The target is a prophage protein from Klebsiella, and the binder is a small designed protein of 65 residues.

Target sequence: MTQPTKRPIILSQAQMAALEKIQNDEREKSPYGAAPSIPDIARGMVDIALAYLAAQETEKRRNASKNALIRHQTKLNQMEDSRLALEQFNDSIIRTLNTAQSDAETDGKAGEK

Starting binder sequence: SWRLRSRTTWTLPSGRRLELDVYYNDDPPPGPALEFVLRDADGDEVRVFSSVNPAAIVDALRDYL

Co-folded model of the target and the binder:
């Protein structure tokens, strides 16, 4: 391996101490005094993070599909409401014309006398 | 001096890779150093960060997944 051209970006003493605390807590829990290495703990953190992101992405896709279905059903309901409103309007026009025709016929007969 | 001891790689759905680089310093006081490197599919470094918890890693990766 050739000489590195830059220093690695390292964890602060506080960050490293936090990882060491996790390691020591695991050691105290183990009946055999076993604990994962610091890199193992870091790998575990990545695994947890990626699992969370994968689950979140799955939920986003599921919600997107559900929302698309809701939008589709809403559009269908709006189309049906519009159809019913046009039907009611048409029925109202027909009733108005029938009333006007009946009134005209009555007026004509009354005027005959 | 700092020497690379190990590299763990995860491939993300986008094809980007997350690398955990573990370095060790043999000079007193000896100890490890950790560095996360996010690379695009072509191998170019996109982001370098460090983290001590899964929530911070989530925040670092969310837009690059």
């Amino acid at each position: 391996m050739t000489q590195p051209t830059k220093r690695p970006i390292i964890l602060s003493q506080a960050q490293m101490a936090a990882l060491e605390k996790i390691q020591n807590d695991e050691r105290e829990k183990s009946p055999y005094g076993a604990a994962p290495s610091i890199p193992d703990i870091a790998r575990g953190m990545v695994d947890i993070a990626l699992a969370y992101l994968a689950a979140q992405e799955t939920e986003k896709r599921r919600n997107a599909s559900k929302n698309a279905l809701i939008r589709h059903q809403t559009k269908l309901n709006q189309m049906e409401d519009s159809r019913l409103a046009l039907e009611q309007f048409n029925d109202s026009i027909i009733r108005t014309l029938n009333t006007a025709q009946s009134d005209a016929e009555t007026d004509g007969k009354a005027g005959e006398k | 001096s700092w020497r690379l001891r190990s590299r763990t790689t995860w491939t993300l759905p986008s094809g980007r890779r997350l690398e955990l680089d573990v370095y060790y310093n043999d000079d007193p006081p000896p100890g490890p150093a950790l560095e996360f490197v996010l690379r695009d599919a072509d191998g170019d470094e996109v982001r370098v960060f460090s983290s001590v918890n899964p929530a911070a890693i989530v925040d670092a990766l969310r837009d690059y997944l």

Every structure here is a computed model, and every binding effect is a prediction made by scoring those modelled interfaces, not a measurement.

Trial 1 makes one mutation to the starting design, the first baseline: L34->E. It is predicted to destabilize the complex severely. L34 sits on the binder's third strand, where its nonpolar side chain rests against the target's L11. With E34 the model no longer finds a placement it trusts, so no new contacts can be read. A likely reason is charge: glutamate brings a negative group to a spot where leucine met another leucine. The starting design remains the baseline.

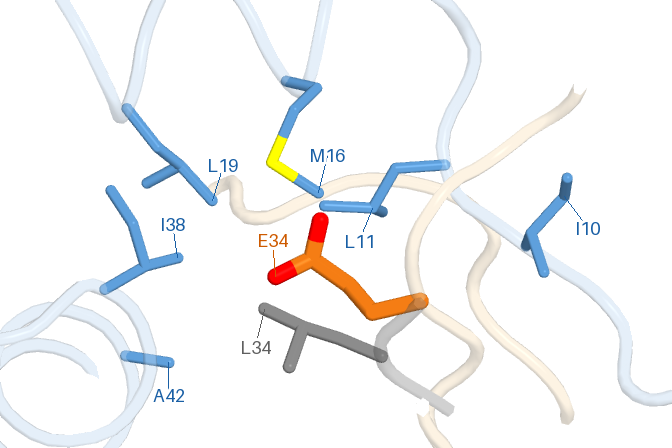
L34->E near the target's I10, L11, M16, L19, I38 and A42, with the old side chain in gray, the new one in orange and the target in blue; the variant is laid onto the earlier design's pose. Dashes in these pictures mark polar contacts in a single prediction; the text goes by what most predictions agree on, which may be fewer bonds.

Trial 2 pairs Y23->F with V52->A. The double mutant is far inferior by the score. In the baseline, Y23 on strand 2 lies against the target's P8, while V52, in the loop before the binder's helix, covers Q15 and L19. Neither new residue has a dependable position in the model. Alanine is smaller than valine and probably covers less of the target, but F23 also loses a hydroxyl, and the pair cannot be separated. The baseline stays.

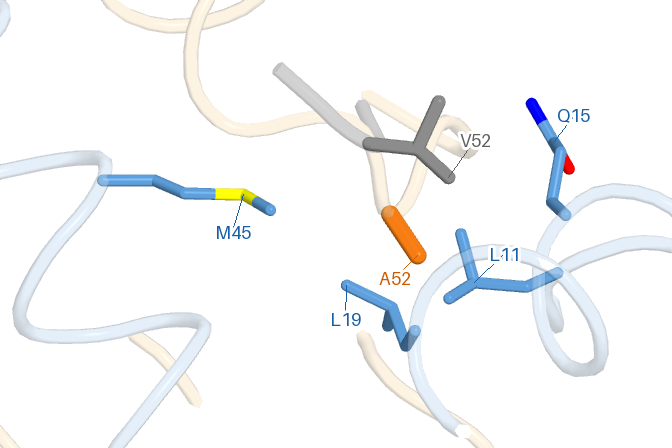
V52->A near the target's L11, Q15, L19 and M45, with the variant laid onto the earlier design's pose.

Trial 3 combines W2->Y and V52->D. Together they are predicted to bind much more weakly. W2, in the loop at the start of the binder, spreads its large aromatic side chain over the target's P8 and I10; V52 again covers Q15 and L19. The model gives no reliable arrangement for either replacement. The aspartate is the more drastic change, since it puts a charge where a nonpolar side chain met L19, though the smaller tyrosine may contribute. The baseline is unchanged.

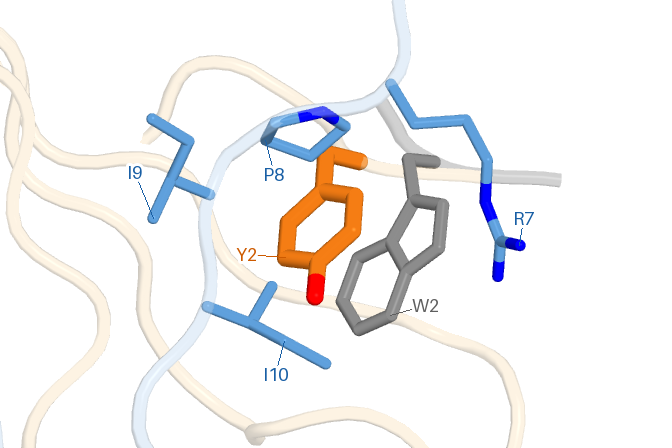
W2->Y near the target's R7, P8, I9 and I10, with the variant laid onto the earlier design's pose.

Trial 4 brings D21->N on strand 2 and P32->L on strand 3. This pair is superior by the score and becomes the new baseline. Residue 21 has no steady target contact before or after. P32 touches only the target's M16, whereas L32 reaches L11, M16 and I38, and its backbone hydrogen-bonds with the backbone of L11. Elsewhere, the binder's S6 gains contact with P39 and L18 loses V46. The larger nonpolar contact at 32 probably helps, but N21 came along with it, so the credit is not settled.

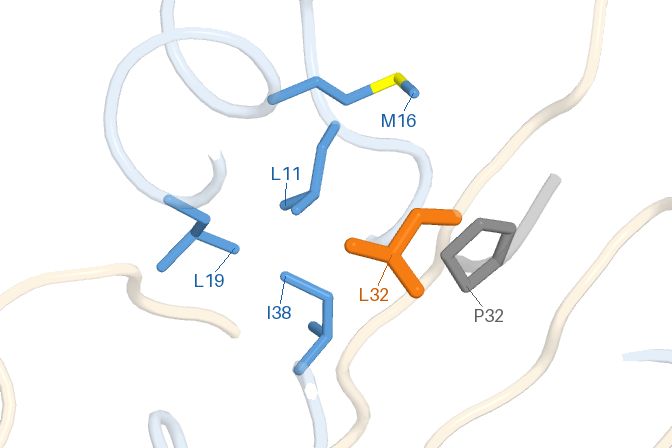
P32->L near the target's L11, M16, L19 and I38.

Trial 5 applies L34->V and L61->A to the new baseline. The result is predicted to be far less stable as a complex. L34 now touches the target's A42 as well as L11; L61, on the binder's helix, only grazes L50 and L53. Neither contact set can be traced in the variant, whose pose is uncertain. Both mutations keep a nonpolar residue but shorten it, so lost reach is a plausible cause, with no way to say at which site. The trial 4 design stays the baseline.

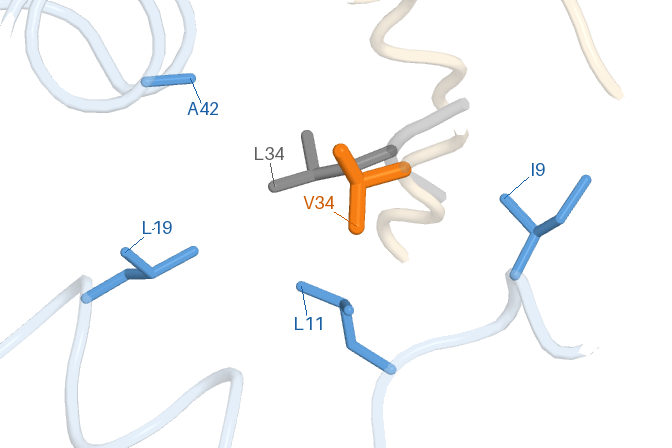
L34->V near the target's I9, L11, L19 and A42, with the variant laid onto the earlier design's pose.

Trial 6 tests Y23->W together with E35->R. By the score it is far inferior to the baseline. Both positions touch the target lightly here: Y23 brushes P4, and E35, on strand 3, brushes R7 and I9. The modelled interface loses its definition once both change. E35->R reverses the charge beside the target's R7, so repulsion between like charges may be part of the problem, but W23 is also present. The baseline does not move.

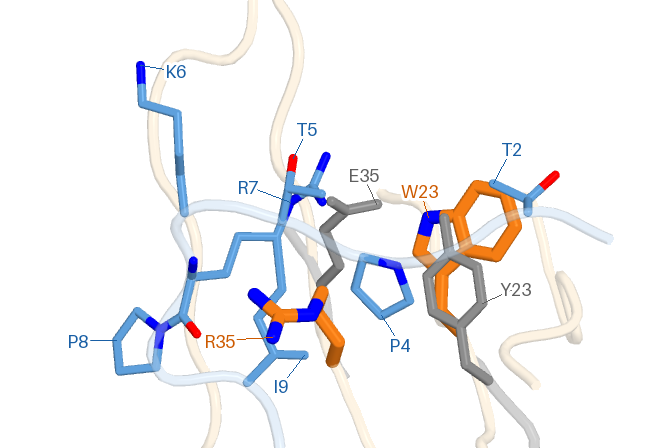
Y23->W and E35->R near the target's T2, P4, T5, K6, R7, P8 and I9, with the variant laid onto the earlier design's pose.

Trial 7 changes a single residue, T8->N. It is predicted to bind more weakly, a plain loss rather than a collapse. On strand 1, T8 hydrogen-bonds to the target's R43 and lies against it; N8 merely grazes that arginine. The binder's S6 also loses a hydrogen bond to R43, L20 loses contact with it, and the binder's R39 ends up near the target's K6, which has the same charge. Asparagine is polar too, so polarity alone is not enough; the weakened hold on R43 is the likelier reason. The baseline is kept.

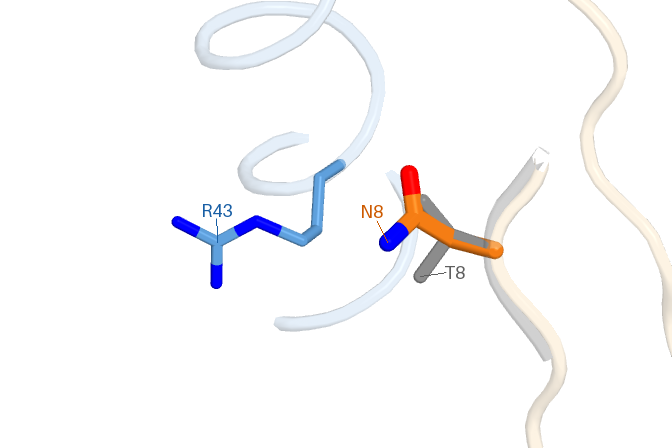
T8->N near the target's R43.

Trial 8 returns to W2->Y, now with V58->L. The complex is predicted to be strongly destabilized. W2 lies on the target's I10 in this baseline, and V58, on the helix, fits against A49, Y52 and L53. After the two mutations the model cannot settle on an interface. Leucine is as nonpolar as valine but larger, so size could matter at 58, while tyrosine offers a smaller aromatic surface at 2. The pair leaves both possibilities open, and the baseline stands.

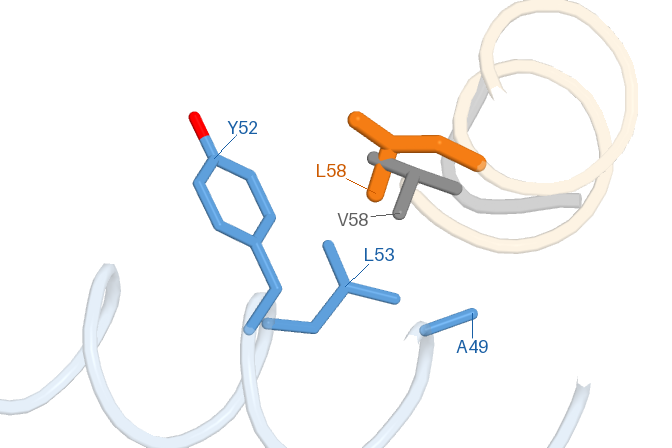
V58->L near the target's A49, Y52 and L53, with the variant laid onto the earlier design's pose.

Trial 9 joins V22->H on strand 2 to I57->A on the helix. It scores far below the baseline. V22 touches the target's P39, and I57 fills a nonpolar patch made by M45, V46 and A49. No trustworthy contacts remain to compare. Alanine removes much of the isoleucine's bulk, which probably costs contact, while histidine is more polar than valine; either or both could be responsible. The baseline carries on.

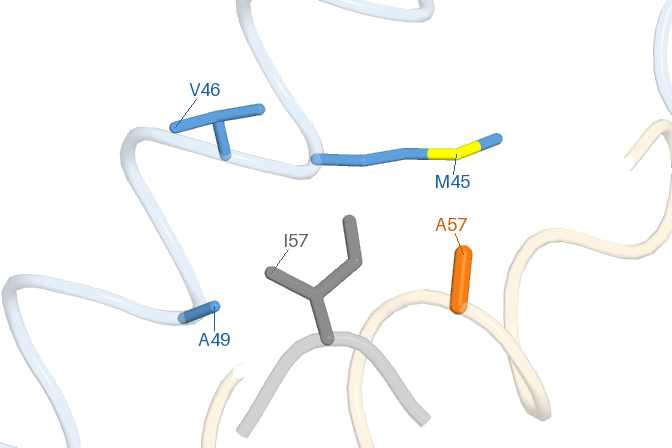
I57->A near the target's M45, V46 and A49, with the variant laid onto the earlier design's pose.

Trial 10 enlarges two neighbors on strand 3, A33->F and L34->W. The variant is predicted to bind far more weakly. A33 is small and only skims the target's I9 and I10, while L34 sits against L11 and A42. With both enlarged, the model offers no pose worth relying on. The new residues are still largely nonpolar, so excess size is the simplest guess, though it cannot be assigned to one position. The baseline is retained.

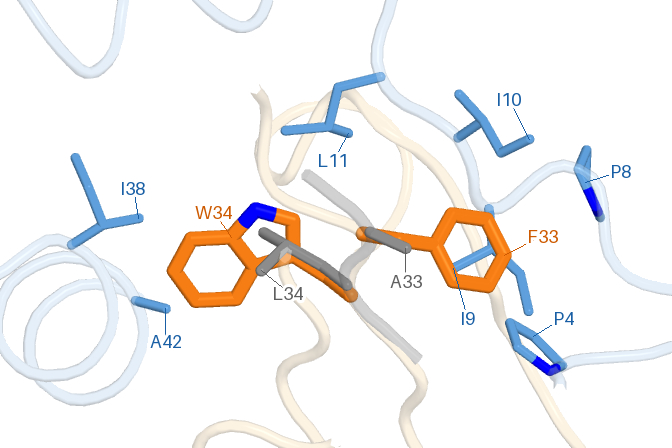
A33->F and L34->W near the target's P4, P8, I9, I10, L11, I38 and A42, with the variant laid onto the earlier design's pose.

Trial 11 contains E35->Q and V58->F. It is far inferior by the score. E35 lightly touches the target's R7 and I9, and V58 contacts A49, Y52 and L53. The variant's interface is too uncertain to show what replaces them. Phenylalanine may be too big for the place valine occupies, but glutamine also removes a negative charge near R7, and the two effects are not separated. The baseline remains.

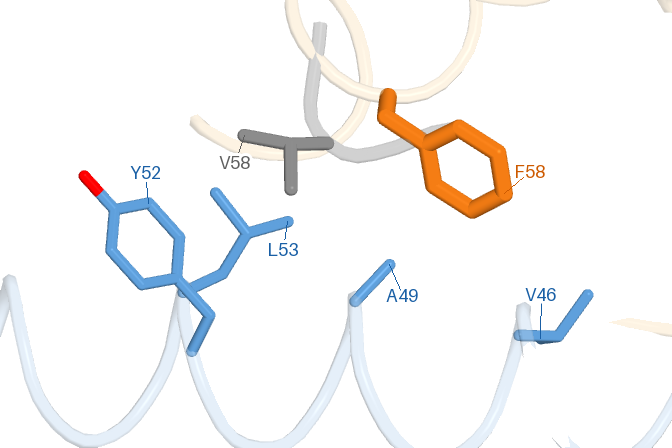
V58->F near the target's V46, A49, Y52 and L53.

Trial 12 places Y23->S alongside P54->F. The prediction is a severely destabilized complex. Y23 grazes the target's P4, and P54, at the start of the helix, rests on M45 and I48. Neither replacement can be located with confidence. Serine is much smaller than tyrosine and phenylalanine much larger than proline, so a change of size at either site could be to blame. The baseline is still the trial 4 design.

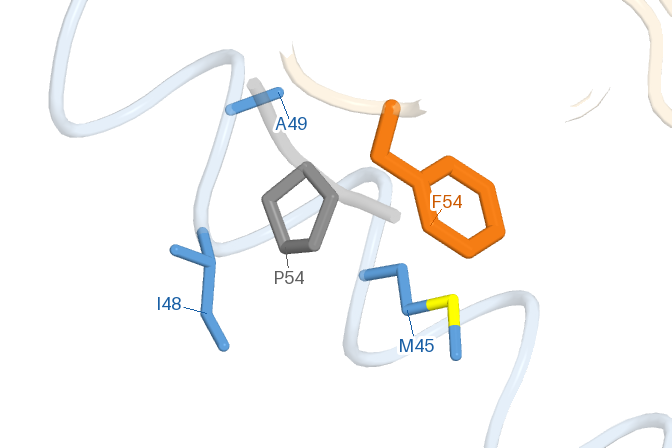
P54->F near the target's M45, I48 and A49, with the variant laid onto the earlier design's pose.

Trial 13 makes one mutation, S51->A. It is predicted to bind more tightly and becomes the new baseline. S51 lies in the loop before the helix and has no steady contact with the target; A51 does little more than brush M45. Swapping a polar side chain for a nonpolar one near methionine may help a little, but so faint a contact does not really explain the gain.

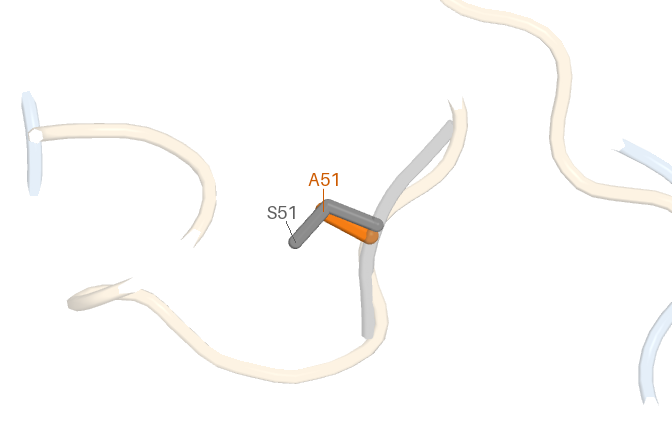
S51->A, with no target residue close enough to be drawn.

Trial 14 mutates L34->M and V46->I. By the score it is about level with the baseline, so it is not carried forward. M34 touches the target's I38, P39 and A42 but gives up L11 and a backbone hydrogen bond with I9. The binder's W2, A33 and E35 all gain contact with P8; against that, S6 loses P39, L20 loses R43, and L32 loses its backbone hydrogen bond with L11. Residue 46, on strand 4, has no steady target contact either way. The gains and losses may roughly cancel.

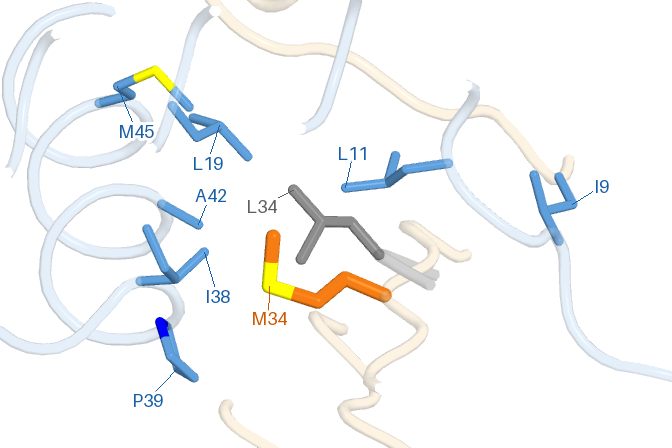
L34->M near the target's I9, L11, L19, I38, P39, A42 and M45.

Trial 15 keeps L34->M but pairs it with L4->K. This version is predicted to stabilize the complex, and it becomes the new baseline. Here M34 preserves everything L34 had: contact with the target's L11 and A42, and the backbone hydrogen bond with I9. W2, A33 and E35 again gain contact with P8. Residue 4, on strand 1, has no steady target contact as leucine or lysine. The added P8 contacts, without the losses of trial 14, may account for the gain, but the share due to each mutation is unknown.

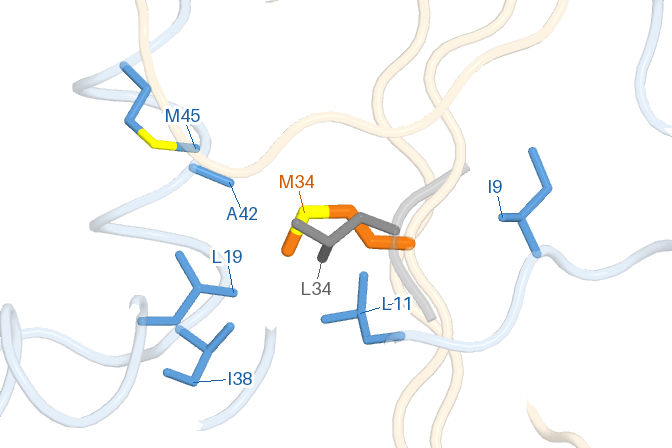
L34->M near the target's I9, L11, L19, I38, A42 and M45.

Trial 16 puts in two larger aromatics, V22->F and L32->W. The pair is inferior by the score, and the baseline holds. F22 extends its contact from the target's P39 to I38 and A42. W32, however, keeps M16 and adds P39 while losing L11, I38 and the backbone hydrogen bond with L11; M34 also loses A42. The likely lesson is that added bulk does not pay when it displaces contacts already made, though the two changes are not tested apart.

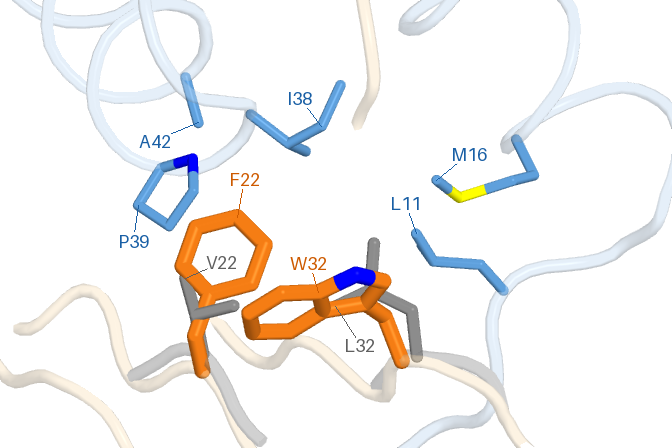
V22->F and L32->W near the target's L11, M16, I38, P39 and A42.

The best design overall is the one from trial 15, predicted to be far superior to the start. It carries L4->K, D21->N, P32->L, L34->M and S51->A.

Final binder sequence: SWRKRSRTTWTLPSGRRLELNVYYNDDPPPGLAMEFVLRDADGDEVRVFSAVNPAAIVDALRDYL

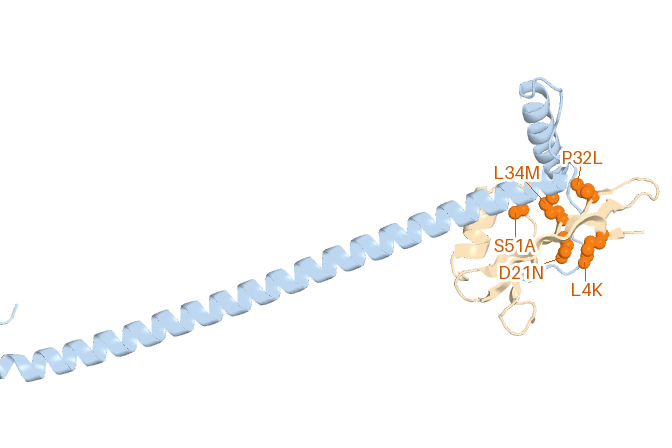
The whole final complex, with the target in pale blue, the binder in pale orange, and the side chains that differ from the start as orange spheres.

What does this target want from a binder? The predictions favor a mostly nonpolar surface with a few well-placed polar contacts. On strand 3, positions 32 and 34 meet the target's L11 and its neighbors. Leucine suits 32, and leucine or methionine suits 34. Glutamate at 34 fails on its own; valine and tryptophan there appear only in failed pairs, so the warning against shorter or bulkier residues is weaker.

On the helix, P54, I57 and V58 cover the stretch from M45 to L53. The safest choice is to keep them, since every change tried there fails, though always beside another mutation. The same caution applies to W2 and Y23 near P8, and to V52 over L11, Q15 and L19.

For polar contacts, T8 should stay to hold R43, the one such lesson tested by a single mutation. E35 forms a salt bridge with R7 in the final model, which favors a negative charge there, although its replacements were never tested alone. Finally, S51->A shows that a residue with almost no target contact can still shift the prediction, so contacts guide the choice of mutations without fully deciding it.